Predicted effects of mutations in an antibody Fv against ribosomal protein bL21

The target was the large ribosomal subunit protein bL21 from Chlorobiales, modelled with this sequence: MRALVEISDKQFFVTEGEKLFVPTQKAEAGDTLTFEKVLLQSDGAAASLSPSCKVTAKLLRHIKGDKVTVFKKKRRKRYRVTRGHRQGFSEIEILSVA
The starting binder was an antibody Fv of two chains, VH and VL: VH: QVQLQQSGPELVRPGVSVKISCKGSGYTFTSGNMHWVKQSHAKSLEWIGVFFLVFNYINYNQKFKGRATMTVDKSSSTAYMELARLTSEDSAIYYCARDPGGPGLYLDMDYWGQGTSVTVSS VL: DIVLTQSPASLAVSLGQRATISCRASESVLLGSSNQLNWFQQKPGQPPKLLISAASSLESGVPARFIGSGSGTDFSLNIHPVEEDDTAMYFCQQQYMLPLTFGGGTKLEIK

Co-folded model of the target and the binder:
Amino acid sequence: MRALVEISDKQFFVTEGEKLFVPTQKAEAGDTLTFEKVLLQSDGAAASLSPSCKVTAKLLRHIKGDKVTVFKKKRRKRYRVTRGHRQGFSEIEILSVA
Amino acid sequence: QVQLQQSGPELVRPGVSVKISCKGSGYTFTSGNMHWVKQSHAKSLEWIGVFFLVFNYINYNQKFKGRATMTVDKSSSTAYMELARLTSEDSAIYYCARDPGGPGLYLDMDYWGQGTSVTVSS
Amino acid sequence: DIVLTQSPASLAVSLGQRATISCRASESVLLGSSNQLNWFQQKPGQPPKLLISAASSLESGVPARFIGSGSGTDFSLNIHPVEEDDTAMYFCQQQYMLPLTFGGGTKLEIK
Repeated sequence: MRALVEISDKQFFVTEGEKLFVPTQKAEAGDTLTFEKVLLQSDGAAASLSPSCKVTAKLLRHIKGDKVTVFKKKRRKRYRVTRGHRQGFSEIEILSVA
Repeated sequence: QVQLQQSGPELVRPGVSVKISCKGSGYTFTSGNMHWVKQSHAKSLEWIGVFFLVFNYINYNQKFKGRATMTVDKSSSTAYMELARLTSEDSAIYYCARDPGGPGLYLDMDYWGQGTSVTVSS
Repeated sequence: DIVLTQSPASLAVSLGQRATISCRASESVLLGSSNQLNWFQQKPGQPPKLLISAASSLESGVPARFIGSGSGTDFSLNIHPVEEDDTAMYFCQQQYMLPLTFGGGTKLEIK
């Protein structure tokens, strides 16, 4: 129950019943996500290259990574720009690989 | 005992291709997966890709896609990696490495070839 | 791509002492309870050798004095006691997502 799946143009090894962090998904906590671009699948006894497999997942939460401060100063104008910037992730739980 | 025997050193000019061989023995060749890894002079390791032999499916590192071509000859238990349009930045040691395959899809590269030195000089 | 940052770049350790090598991932490599992080040893003139899989699982034939630990983004390899034969480069490597990536390496020397 493990697959190589494409999520947001990145390829992840996922395992049924396990949680992982992926790039931020457009969904709310509790929503079910379906990923259809499955490159490889294994059911514990055999592995296959099959497009008929889908990965379903439950979105658990969105989180932000470490804060990165971006500082800018334009040459011809005297001003400062400081903003907090965090890379976002979604925690998902793999419900099924089928 | 698992062994991976690679082809010998290559000295080539810029702009040509090189094809490196990796002969596996001591295991069922078609049940494992074959990886290729580049090690530059700075000792850094870069993964080129994996050939999933059970599926005849290849996953390339995007950095090498379009220049690297991985093939296998199952009857001789030999994997090949061809790298095209060589530049001096391609001068490196190239390794084949296998993982045991199987249903878990874990890519633990547990046996490596001795490496093939490629030198690209003008 | 997941960037793995190793520290230190090199260290020299007296015979019988402890060597500690760190690996920090740019993103978590934790899949459920399994960390998708491996450690490799490369002795001079040799290919890399897999030492540890899943952050802490020793490969067959690897001495128990090699201890991998950590989770998520922060990992370490401890070698204690350090022996003469441990002179090598050490690399961490992740398989949480493709492409597979390696740390920059840590050179261990025995003084």

Residues are numbered sequentially along each chain as shown, not by an antibody numbering scheme. None of these antibodies was made or tested in a laboratory; the structures and the effects on binding are all computed.

The modelled site on bL21 was a largely nonpolar surface with charged residues among its greasy ones. Its strands supplied Arg2, Ala3 and Leu4, the run from Lys10 to Thr15, the run from Glu18 to Phe21, and Leu39 to Ser42, with Phe89 and Ile94 also nearby. A loop of small residues, Gly44 to Ala47, formed one border.

In the starting model, the second VH loop placed Phe52, Phe55 and Tyr57 against target Leu40, while VH Asn59 hydrogen-bonded to target Gln11. The third VH loop followed the strand residues from Arg2 to Phe13 and reached Ser42, with VH Leu105 touching four target residues. On the VL side, Tyr96, Met97 and Leu98 covered target residues from Leu4 to Phe21, and the backbone of VL Gly32 bonded to that of target Lys19.

The first round combined two VH mutations, F52W and G104P. Phe52 had packed against target Leu40, and the backbone of Gly104 had hydrogen-bonded to target Arg2. Together the mutations gave weaker predicted binding, and the current lead was kept. The model offered no reliable placement for either new residue, so their contacts could not be read. Tryptophan is bulkier than phenylalanine and proline is more rigid than glycine; either difference might have contributed, but the round could not separate them.

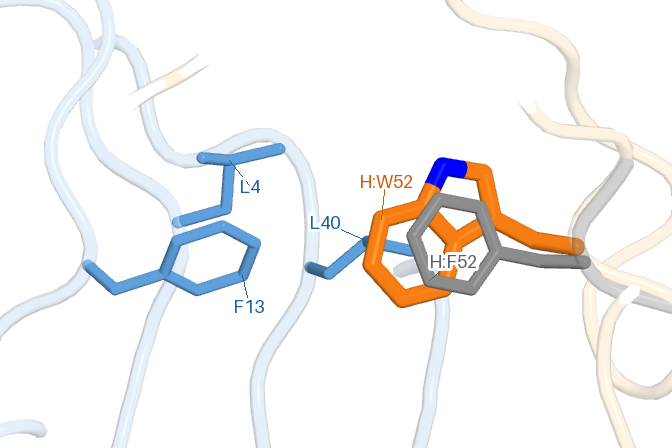
VH F52W near target Leu4, Phe13 and Leu40, with the old side chain in gray, the new one in orange and target residues in blue, the variant laid onto the earlier design's pose. Each close-up shows one of several predicted models, with close polar atoms joined by dashes; the text counts only contacts that most of the models share.

The second round tested VH L105I. Leu105 sat in the third VH loop and packed against target Arg2, Ala3, Phe13 and Ser42. Isoleucine is equally nonpolar and the same size, but it branches closer to the backbone. The modelled interface deteriorated, and Leu105 stayed. Isoleucine's position was not predicted with confidence. Since size and polarity barely changed, the likely inference is that side-chain shape mattered here.

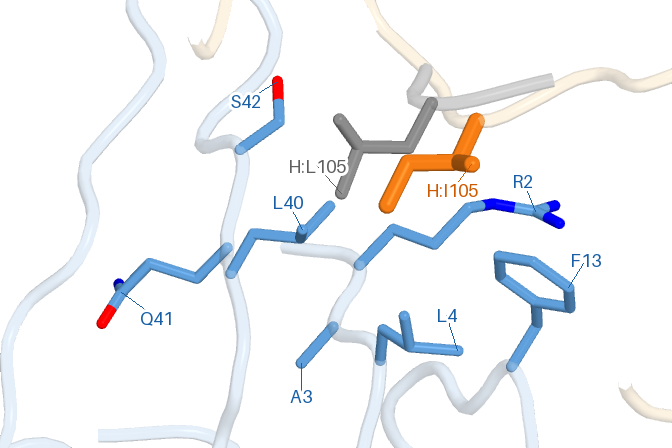
VH L105I near target Arg2, Ala3, Leu4, Phe13, Leu40, Gln41 and Ser42.

The third round moved to the first VL loop with S33K. Ser33 lay near target Glu18 but made only marginal contact with it. Lysine brought a longer side chain and a positive charge opposite to that of the glutamate. Predicted binding was essentially unchanged, and the mutation was not carried forward. Lys33 remained at the margin of Glu18 without forming a salt bridge, and VL Ser28 no longer packed against target Phe21. A suitable charge nearby was apparently not enough without a firm contact.

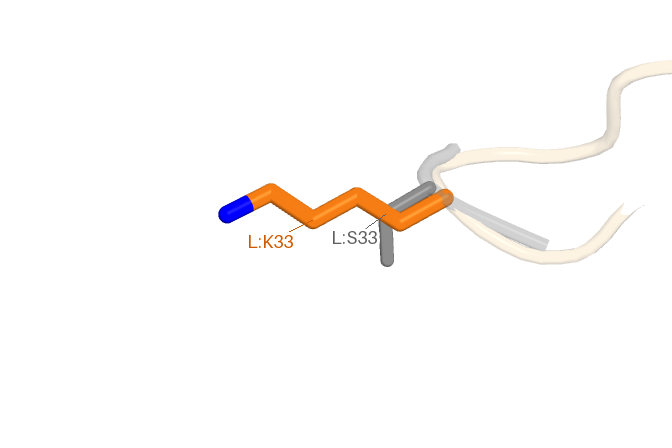
VL S33K, with no target residue close enough to be drawn.

The fourth round returned to the third VH loop with L105P, exchanging the same well-packed leucine for a rigid, more compact residue. The current lead again had Leu105 against target Arg2, Ala3, Phe13 and Ser42. Predicted binding became weaker, so leucine was retained. Proline had no dependable modelled position, leaving its contacts unknown. Its different shape and smaller side chain probably filled the leucine's place less well.

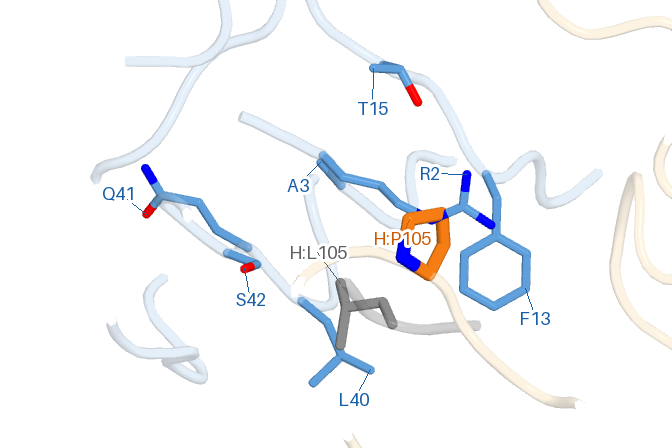
VH L105P near target Arg2, Ala3, Phe13, Thr15, Leu40, Gln41 and Ser42, the variant laid onto the earlier design's pose.

The fifth round tried VH L105H, placing a polar, aromatic ring where leucine had met those same four target residues. This time the modelled interface deteriorated severely, and the current lead stood. The prediction did not fix a trustworthy location for His105. Histidine's polarity was probably a poor match for a position that leucine had filled with a nonpolar side chain.

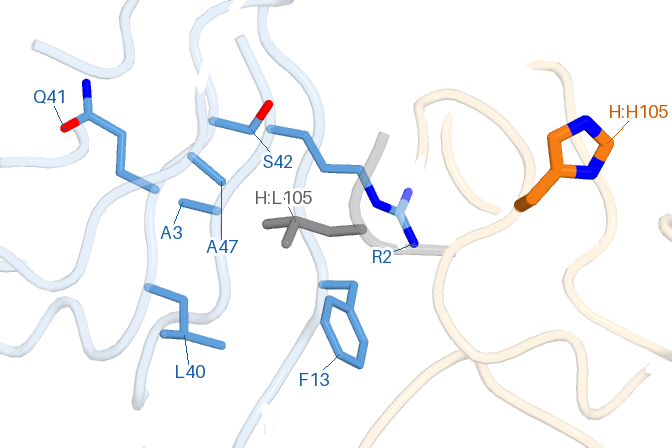
VH L105H near target Arg2, Ala3, Phe13, Leu40, Gln41, Ser42 and Ala47, the variant laid onto the earlier design's pose.

In the sixth round, the mutation was VL G32N. Gly32 belonged to the first VL loop, and its contribution came from the backbone, which formed a hydrogen bond with the backbone of target Lys19. Asparagine could in principle keep such a bond while adding a polar side chain. Predicted binding was nevertheless weaker, and glycine remained in the current lead. The model could not place Asn32 reliably, so whether the bond survived is unknown. One plausible reason is that the added side chain did not suit a spot occupied by the smallest residue.

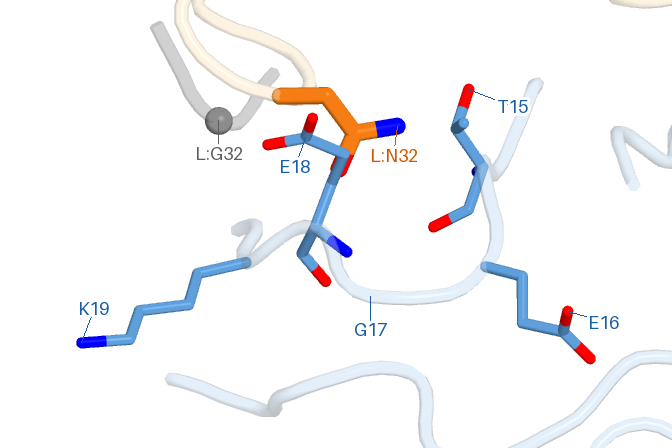
VL G32N near target Thr15, Glu16, Gly17, Glu18 and Lys19, the variant laid onto the earlier design's pose.

The seventh round examined VH F55R in the second VH loop. Phe55 had packed against target Leu40, Ala47, Ser48 and Leu49. Arginine replaced its nonpolar ring with a long, positively charged side chain. There was no clear change in predicted binding, and the current lead kept phenylalanine. Arg55 still packed against Ala47 and Ser48, and its side chain gained a hydrogen bond to the backbone of Ala47, while contact with the two leucines was lost. The new polar contact may have compensated for the lost nonpolar packing.

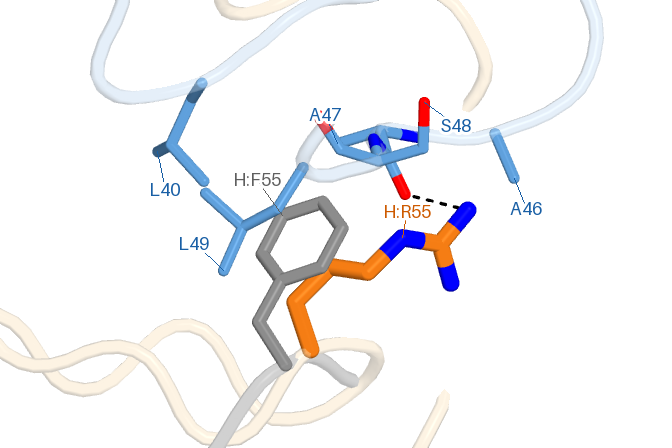
VH F55R near target Leu40, Ala46, Ala47, Ser48 and Leu49.

The eighth round paired VH G104D with VL L31Q. Gly104 used its backbone to hydrogen-bond to target Arg2. VL Leu31 sat close to a broad stretch of the target, including Arg2, Phe13 to Thr15 and Glu18 to Leu20, but its contacts there were slight. The modelled interface improved, and both mutations entered the current lead.

Asp104 kept the backbone bond to Arg2. The side chain of Gln31 formed hydrogen bonds to the backbones of Phe13 and Thr15, and it packed against Val14, Glu18 and Leu20. A polar side chain able to bond with exposed backbone is a plausible source of the gain, as is a negative charge near Arg2. Because the mutations arrived together, neither could be given the credit.

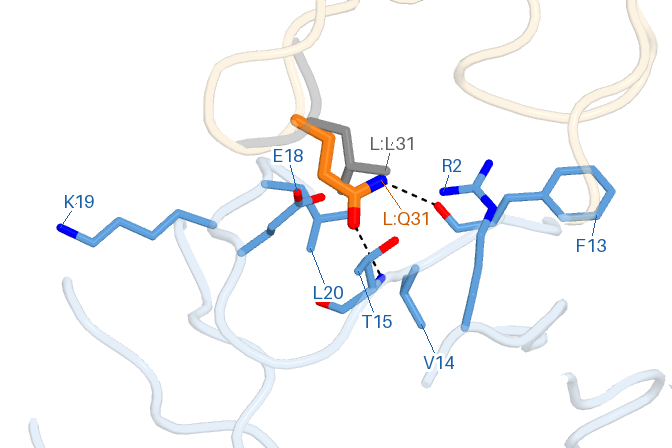
VL L31Q near target Arg2, Phe13, Val14, Thr15, Glu18, Lys19 and Leu20.

The ninth round built on that pair with VH P103K. Pro103 packed against the small target residues Gly44, Ala45 and Ala46, while its backbone hydrogen-bonded to Ser42. Lysine put a long, flexible, charged side chain in place of the compact proline. Predicted binding was stronger, and P103K was carried forward. The backbone bond to Ser42 remained, although the packing against the three small residues was no longer seen. Next to it, the backbone of VH Leu105 gained a hydrogen bond to target Arg2. That neighboring bond may have helped, but the contacts of Lys103 itself do not explain the improvement.

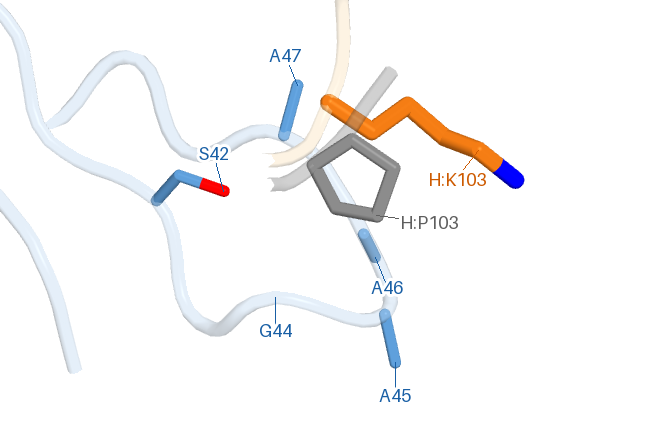
VH P103K near target Ser42, Gly44, Ala45, Ala46 and Ala47.

Two VH tyrosines were replaced in the tenth round, through Y57V and Y106G. In the current lead, Tyr57 packed against target Leu40 and Tyr106 against target Arg2. Valine is smaller and lacks an aromatic ring; glycine has no side chain at all. The modelled interface deteriorated severely, and both tyrosines were retained. Neither Val57 nor Gly106 made a steady target contact. The backbone bond from VH Leu105 to Arg2 also disappeared, as did the packing of VL Gln31 on Leu20. Losing two large aromatic side chains probably removed useful contact surface, though the round cannot show which loss mattered more.

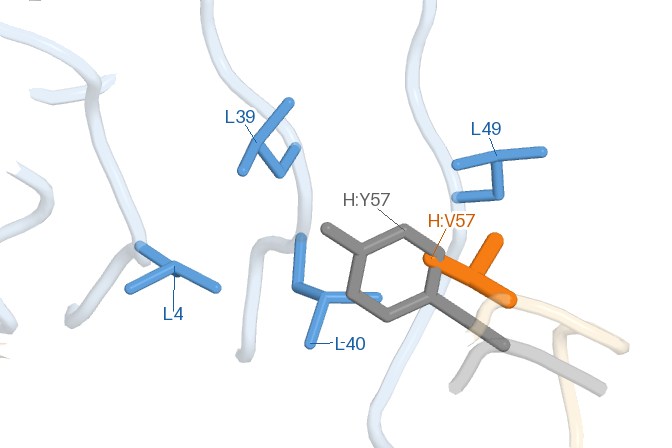
VH Y57V near target Leu4, Leu39, Leu40 and Leu49.

The eleventh round revisited the second VH loop with F52V alone. Phe52 now packed against both target Phe13 and Leu40. Valine would preserve the nonpolar character but offer a smaller side chain without a ring. The prediction was weaker binding, and phenylalanine stayed. Val52 touched Leu40 but no longer reached Phe13, while VH Tyr57 picked up packing against target Leu4. The smaller residue probably covered too little of the nonpolar surface, and the contact gained by Tyr57 did not make up for it.

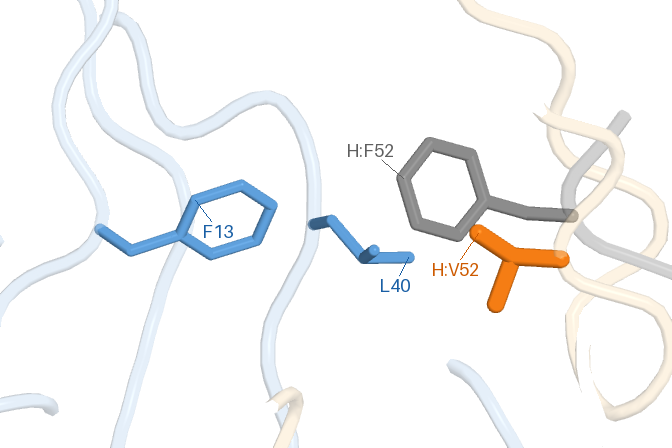
VH F52V near target Phe13 and Leu40.

The twelfth round introduced Y96F in the third VL loop. Tyr96 packed against target Phe12 and Leu20, and its side chain hydrogen-bonded to the backbone of Phe21. Phenylalanine would keep the aromatic ring but lose the hydroxyl group, and with it that side-chain bond. Predicted binding nevertheless improved, and Phe96 joined the current lead.

Phe96 kept the packing against Phe12 and Leu20, while its backbone formed a new hydrogen bond with the backbone of Phe13. Elsewhere, VL Glu27 gained a salt bridge with target Lys10. The less polar ring probably suited these nonpolar neighbors, with the new backbone bond as another possible contributor.

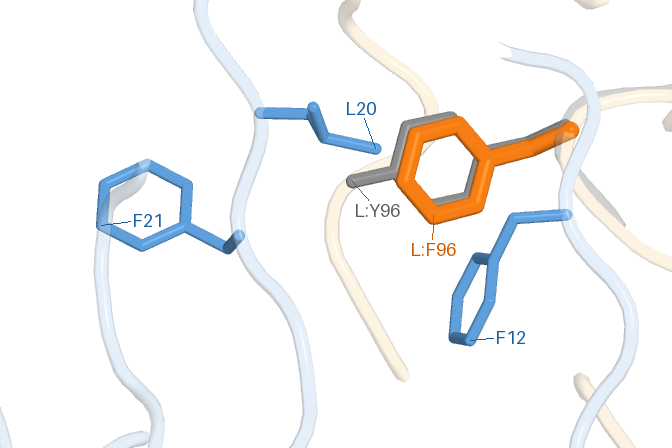
VL Y96F near target Phe12, Leu20 and Phe21.

The thirteenth round tested VH D104E. In the current lead, Asp104 had only marginal contact with target Arg2 and Ser42. Glutamate preserved the negative charge on a slightly longer side chain. Predicted binding held level, so aspartate was kept. Glu104 still came only marginally close to Arg2 and was no longer near Ser42. With the charge unchanged and little contact in either case, the small difference in length probably had little to act on.

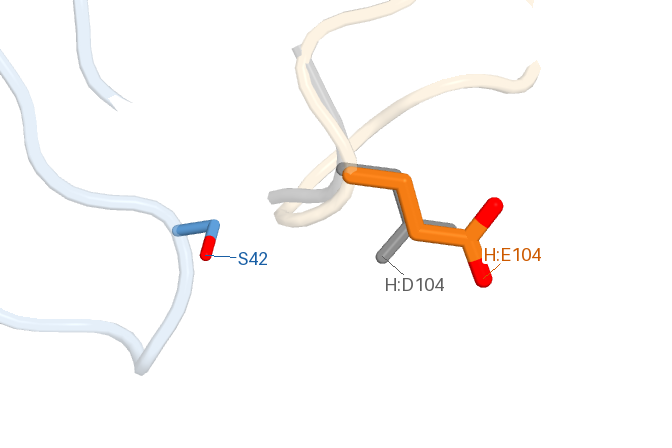
VH D104E near target Ser42.

The fourteenth round changed VH Gly32 to serine, G32S, in the first VH loop. Gly32 had no steady contact with the target. The modelled interface neither clearly improved nor clearly deteriorated, and the mutation was left out. Ser32 also made no steady contact. The side chain of VH Lys103 gained a hydrogen bond to the backbone of target Ala45 and packed against that residue, but without a discernible benefit. A small change away from the target would be expected to have little direct effect.

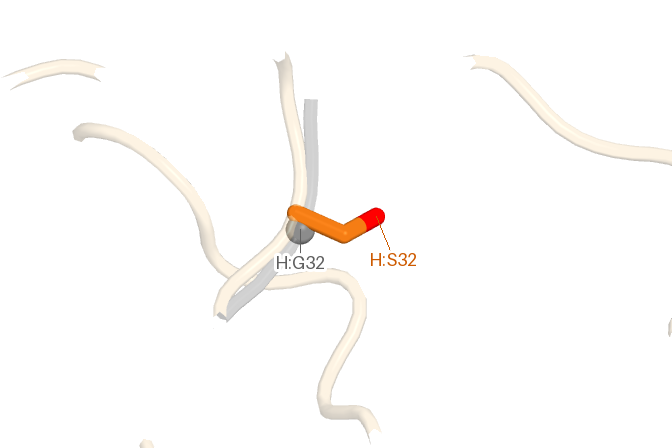
VH G32S, with no target residue close enough to be drawn.

The fifteenth round combined VL Q31L with VL M97R. Gln31 hydrogen-bonded through its side chain to the backbones of target Phe13 and Thr15, and packed against Val14, Glu18 and Leu20. Met97 packed against Lys10 and Phe12. The first mutation restored the original leucine, while the second placed a positive charge near a target lysine. The pair produced no clear shift in predicted binding, and the current lead retained Gln31 and Met97.

Leu31 kept its packing but lost both hydrogen bonds. Arg97 still touched Lys10 and Phe12, but with like charges close together, and the salt bridge from VL Glu27 to Lys10 was gone. These changes would suggest a loss, so the contacts do not explain the level result. It also leaves the separate value of Gln31 uncertain.

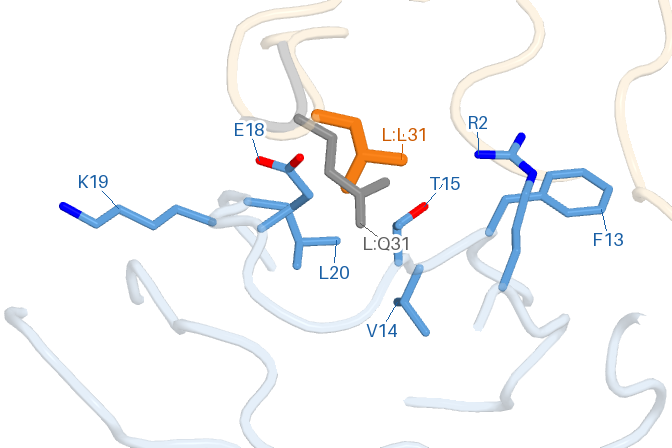
VL Q31L near target Arg2, Phe13, Val14, Thr15, Glu18, Lys19 and Leu20.

The sixteenth round altered two neighboring parts of the third VL loop, with F96I and L98W. Phe96 packed against target Phe12 and Leu20 and shared a backbone hydrogen bond with Phe13. Leu98 packed against Leu4 and Phe13 and shared another with Gln11. Isoleucine removed an aromatic ring, whereas tryptophan added a much larger one. Predicted binding was far weaker, and both original residues stayed. Neither replacement could be placed with confidence. The altered sizes probably disrupted a close nonpolar fit, but the two effects could not be separated.

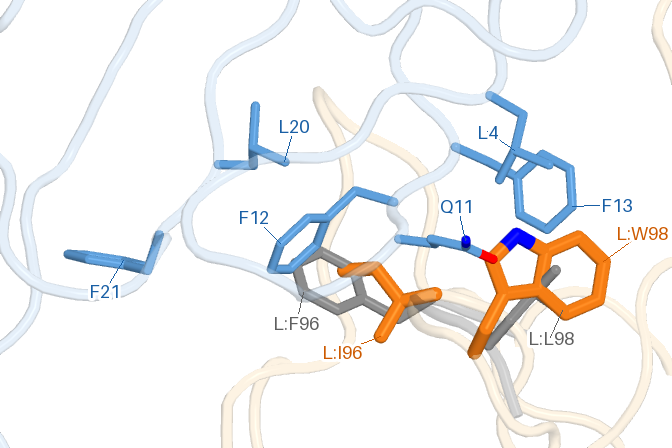
VL F96I and L98W near target Leu4, Gln11, Phe12, Phe13, Leu20 and Phe21, the variant laid onto the earlier design's pose.

The seventeenth round tried VH P100A, near the beginning of the third VH loop. Pro100 had no steady target contact. Alanine offered a smaller side chain and a less rigid backbone. Predicted binding was about the same, and proline was kept. Ala100 likewise made no steady contact, in keeping with a position that had little direct role at the interface.

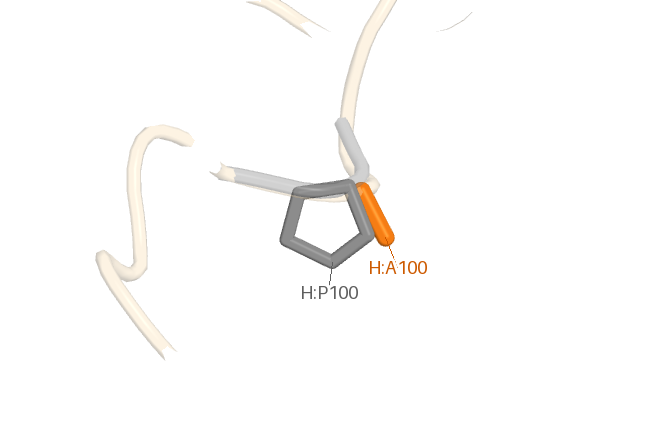
VH P100A, with no target residue close enough to be drawn.

The eighteenth round tested VL N35S, a change to a smaller polar residue in the first VL loop. Asn35 did not steadily touch the target. The result was again level in predicted binding, and asparagine remained. Ser35 made no steady contact either. Elsewhere, VH Lys103 lost its packing on target Gly44, and VL Glu27 lost its salt bridge with Lys10. That the prediction held level suggests neither contact was decisive on its own.

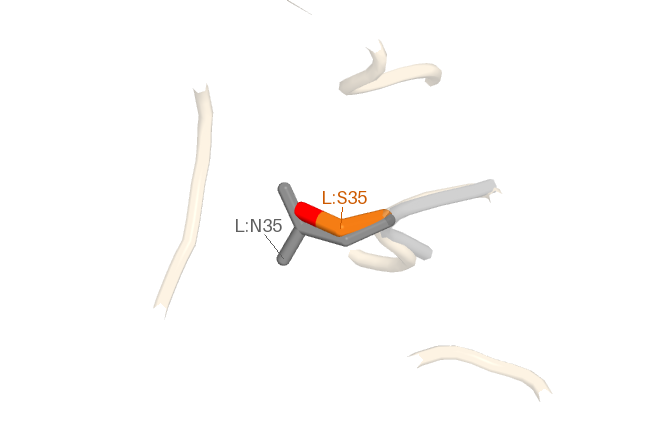
VL N35S, with no target residue close enough to be drawn.

The best design overall was therefore the one reached in the twelfth round, carrying VH P103K and G104D with VL L31Q and Y96F: VH: QVQLQQSGPELVRPGVSVKISCKGSGYTFTSGNMHWVKQSHAKSLEWIGVFFLVFNYINYNQKFKGRATMTVDKSSSTAYMELARLTSEDSAIYYCARDPGGKDLYLDMDYWGQGTSVTVSS VL: DIVLTQSPASLAVSLGQRATISCRASESVLQGSSNQLNWFQQKPGQPPKLLISAASSLESGVPARFIGSGSGTDFSLNIHPVEEDDTAMYFCQQQFMLPLTFGGGTKLEIK

Its predicted binding was far stronger than that of the starting design, and its modelled interface was confident. Leu105 and Tyr106 in VH met target Arg2, the VH aromatics covered Leu40, and VL Phe96 and Leu98 packed along the strands.

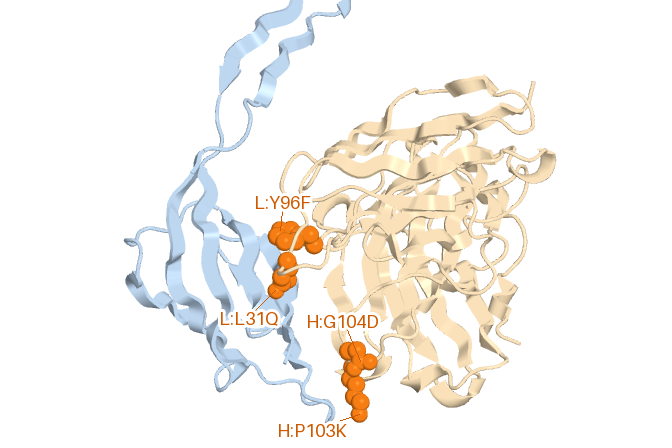
The whole final complex, with the target in pale blue, the binder in pale orange and the side chains that differ from the start as orange spheres.

Taken together, the predictions favored a binder that covers the nonpolar strands of bL21 with well-fitted side chains and uses its backbone for hydrogen bonds. VH position 105 was the most clearly defined: leucine was preferred, while isoleucine, proline and histidine all weakened predicted binding, histidine most of all. VH position 52 favored phenylalanine over the smaller valine; tryptophan there was tested only alongside G104P, so its own effect is unknown. VH position 55 was more tolerant, accepting either phenylalanine or arginine. Replacing the tyrosines at VH 57 and 106 together was very costly, which argues for keeping both until each is tested alone.

At the border of small target residues, lysine was favored over proline at VH 103. Aspartate and glutamate performed alike at VH 104, but the benefit of aspartate over glycine was never separated from that of VL L31Q. Glutamine at VL 31 offered hydrogen bonds to the target backbone, yet leucine was tolerated when paired with M97R, so its advantage remains unproven.

In VL, glycine was preferred to asparagine at position 32, and phenylalanine to tyrosine at position 96. Leucine at position 98 is best kept, since changing it together with Phe96 was severely unfavorable. The salt bridge from VL Glu27 to target Lys10 looked optional, as it vanished in two rounds without a clear penalty. The predictions advise most strongly against polar or poorly shaped replacements at VH 105, loss of aromatic surface in VH, and added bulk at VL Gly32. Changes at positions without steady target contact, such as VH 32, VH 100 and VL 35, offered little to gain.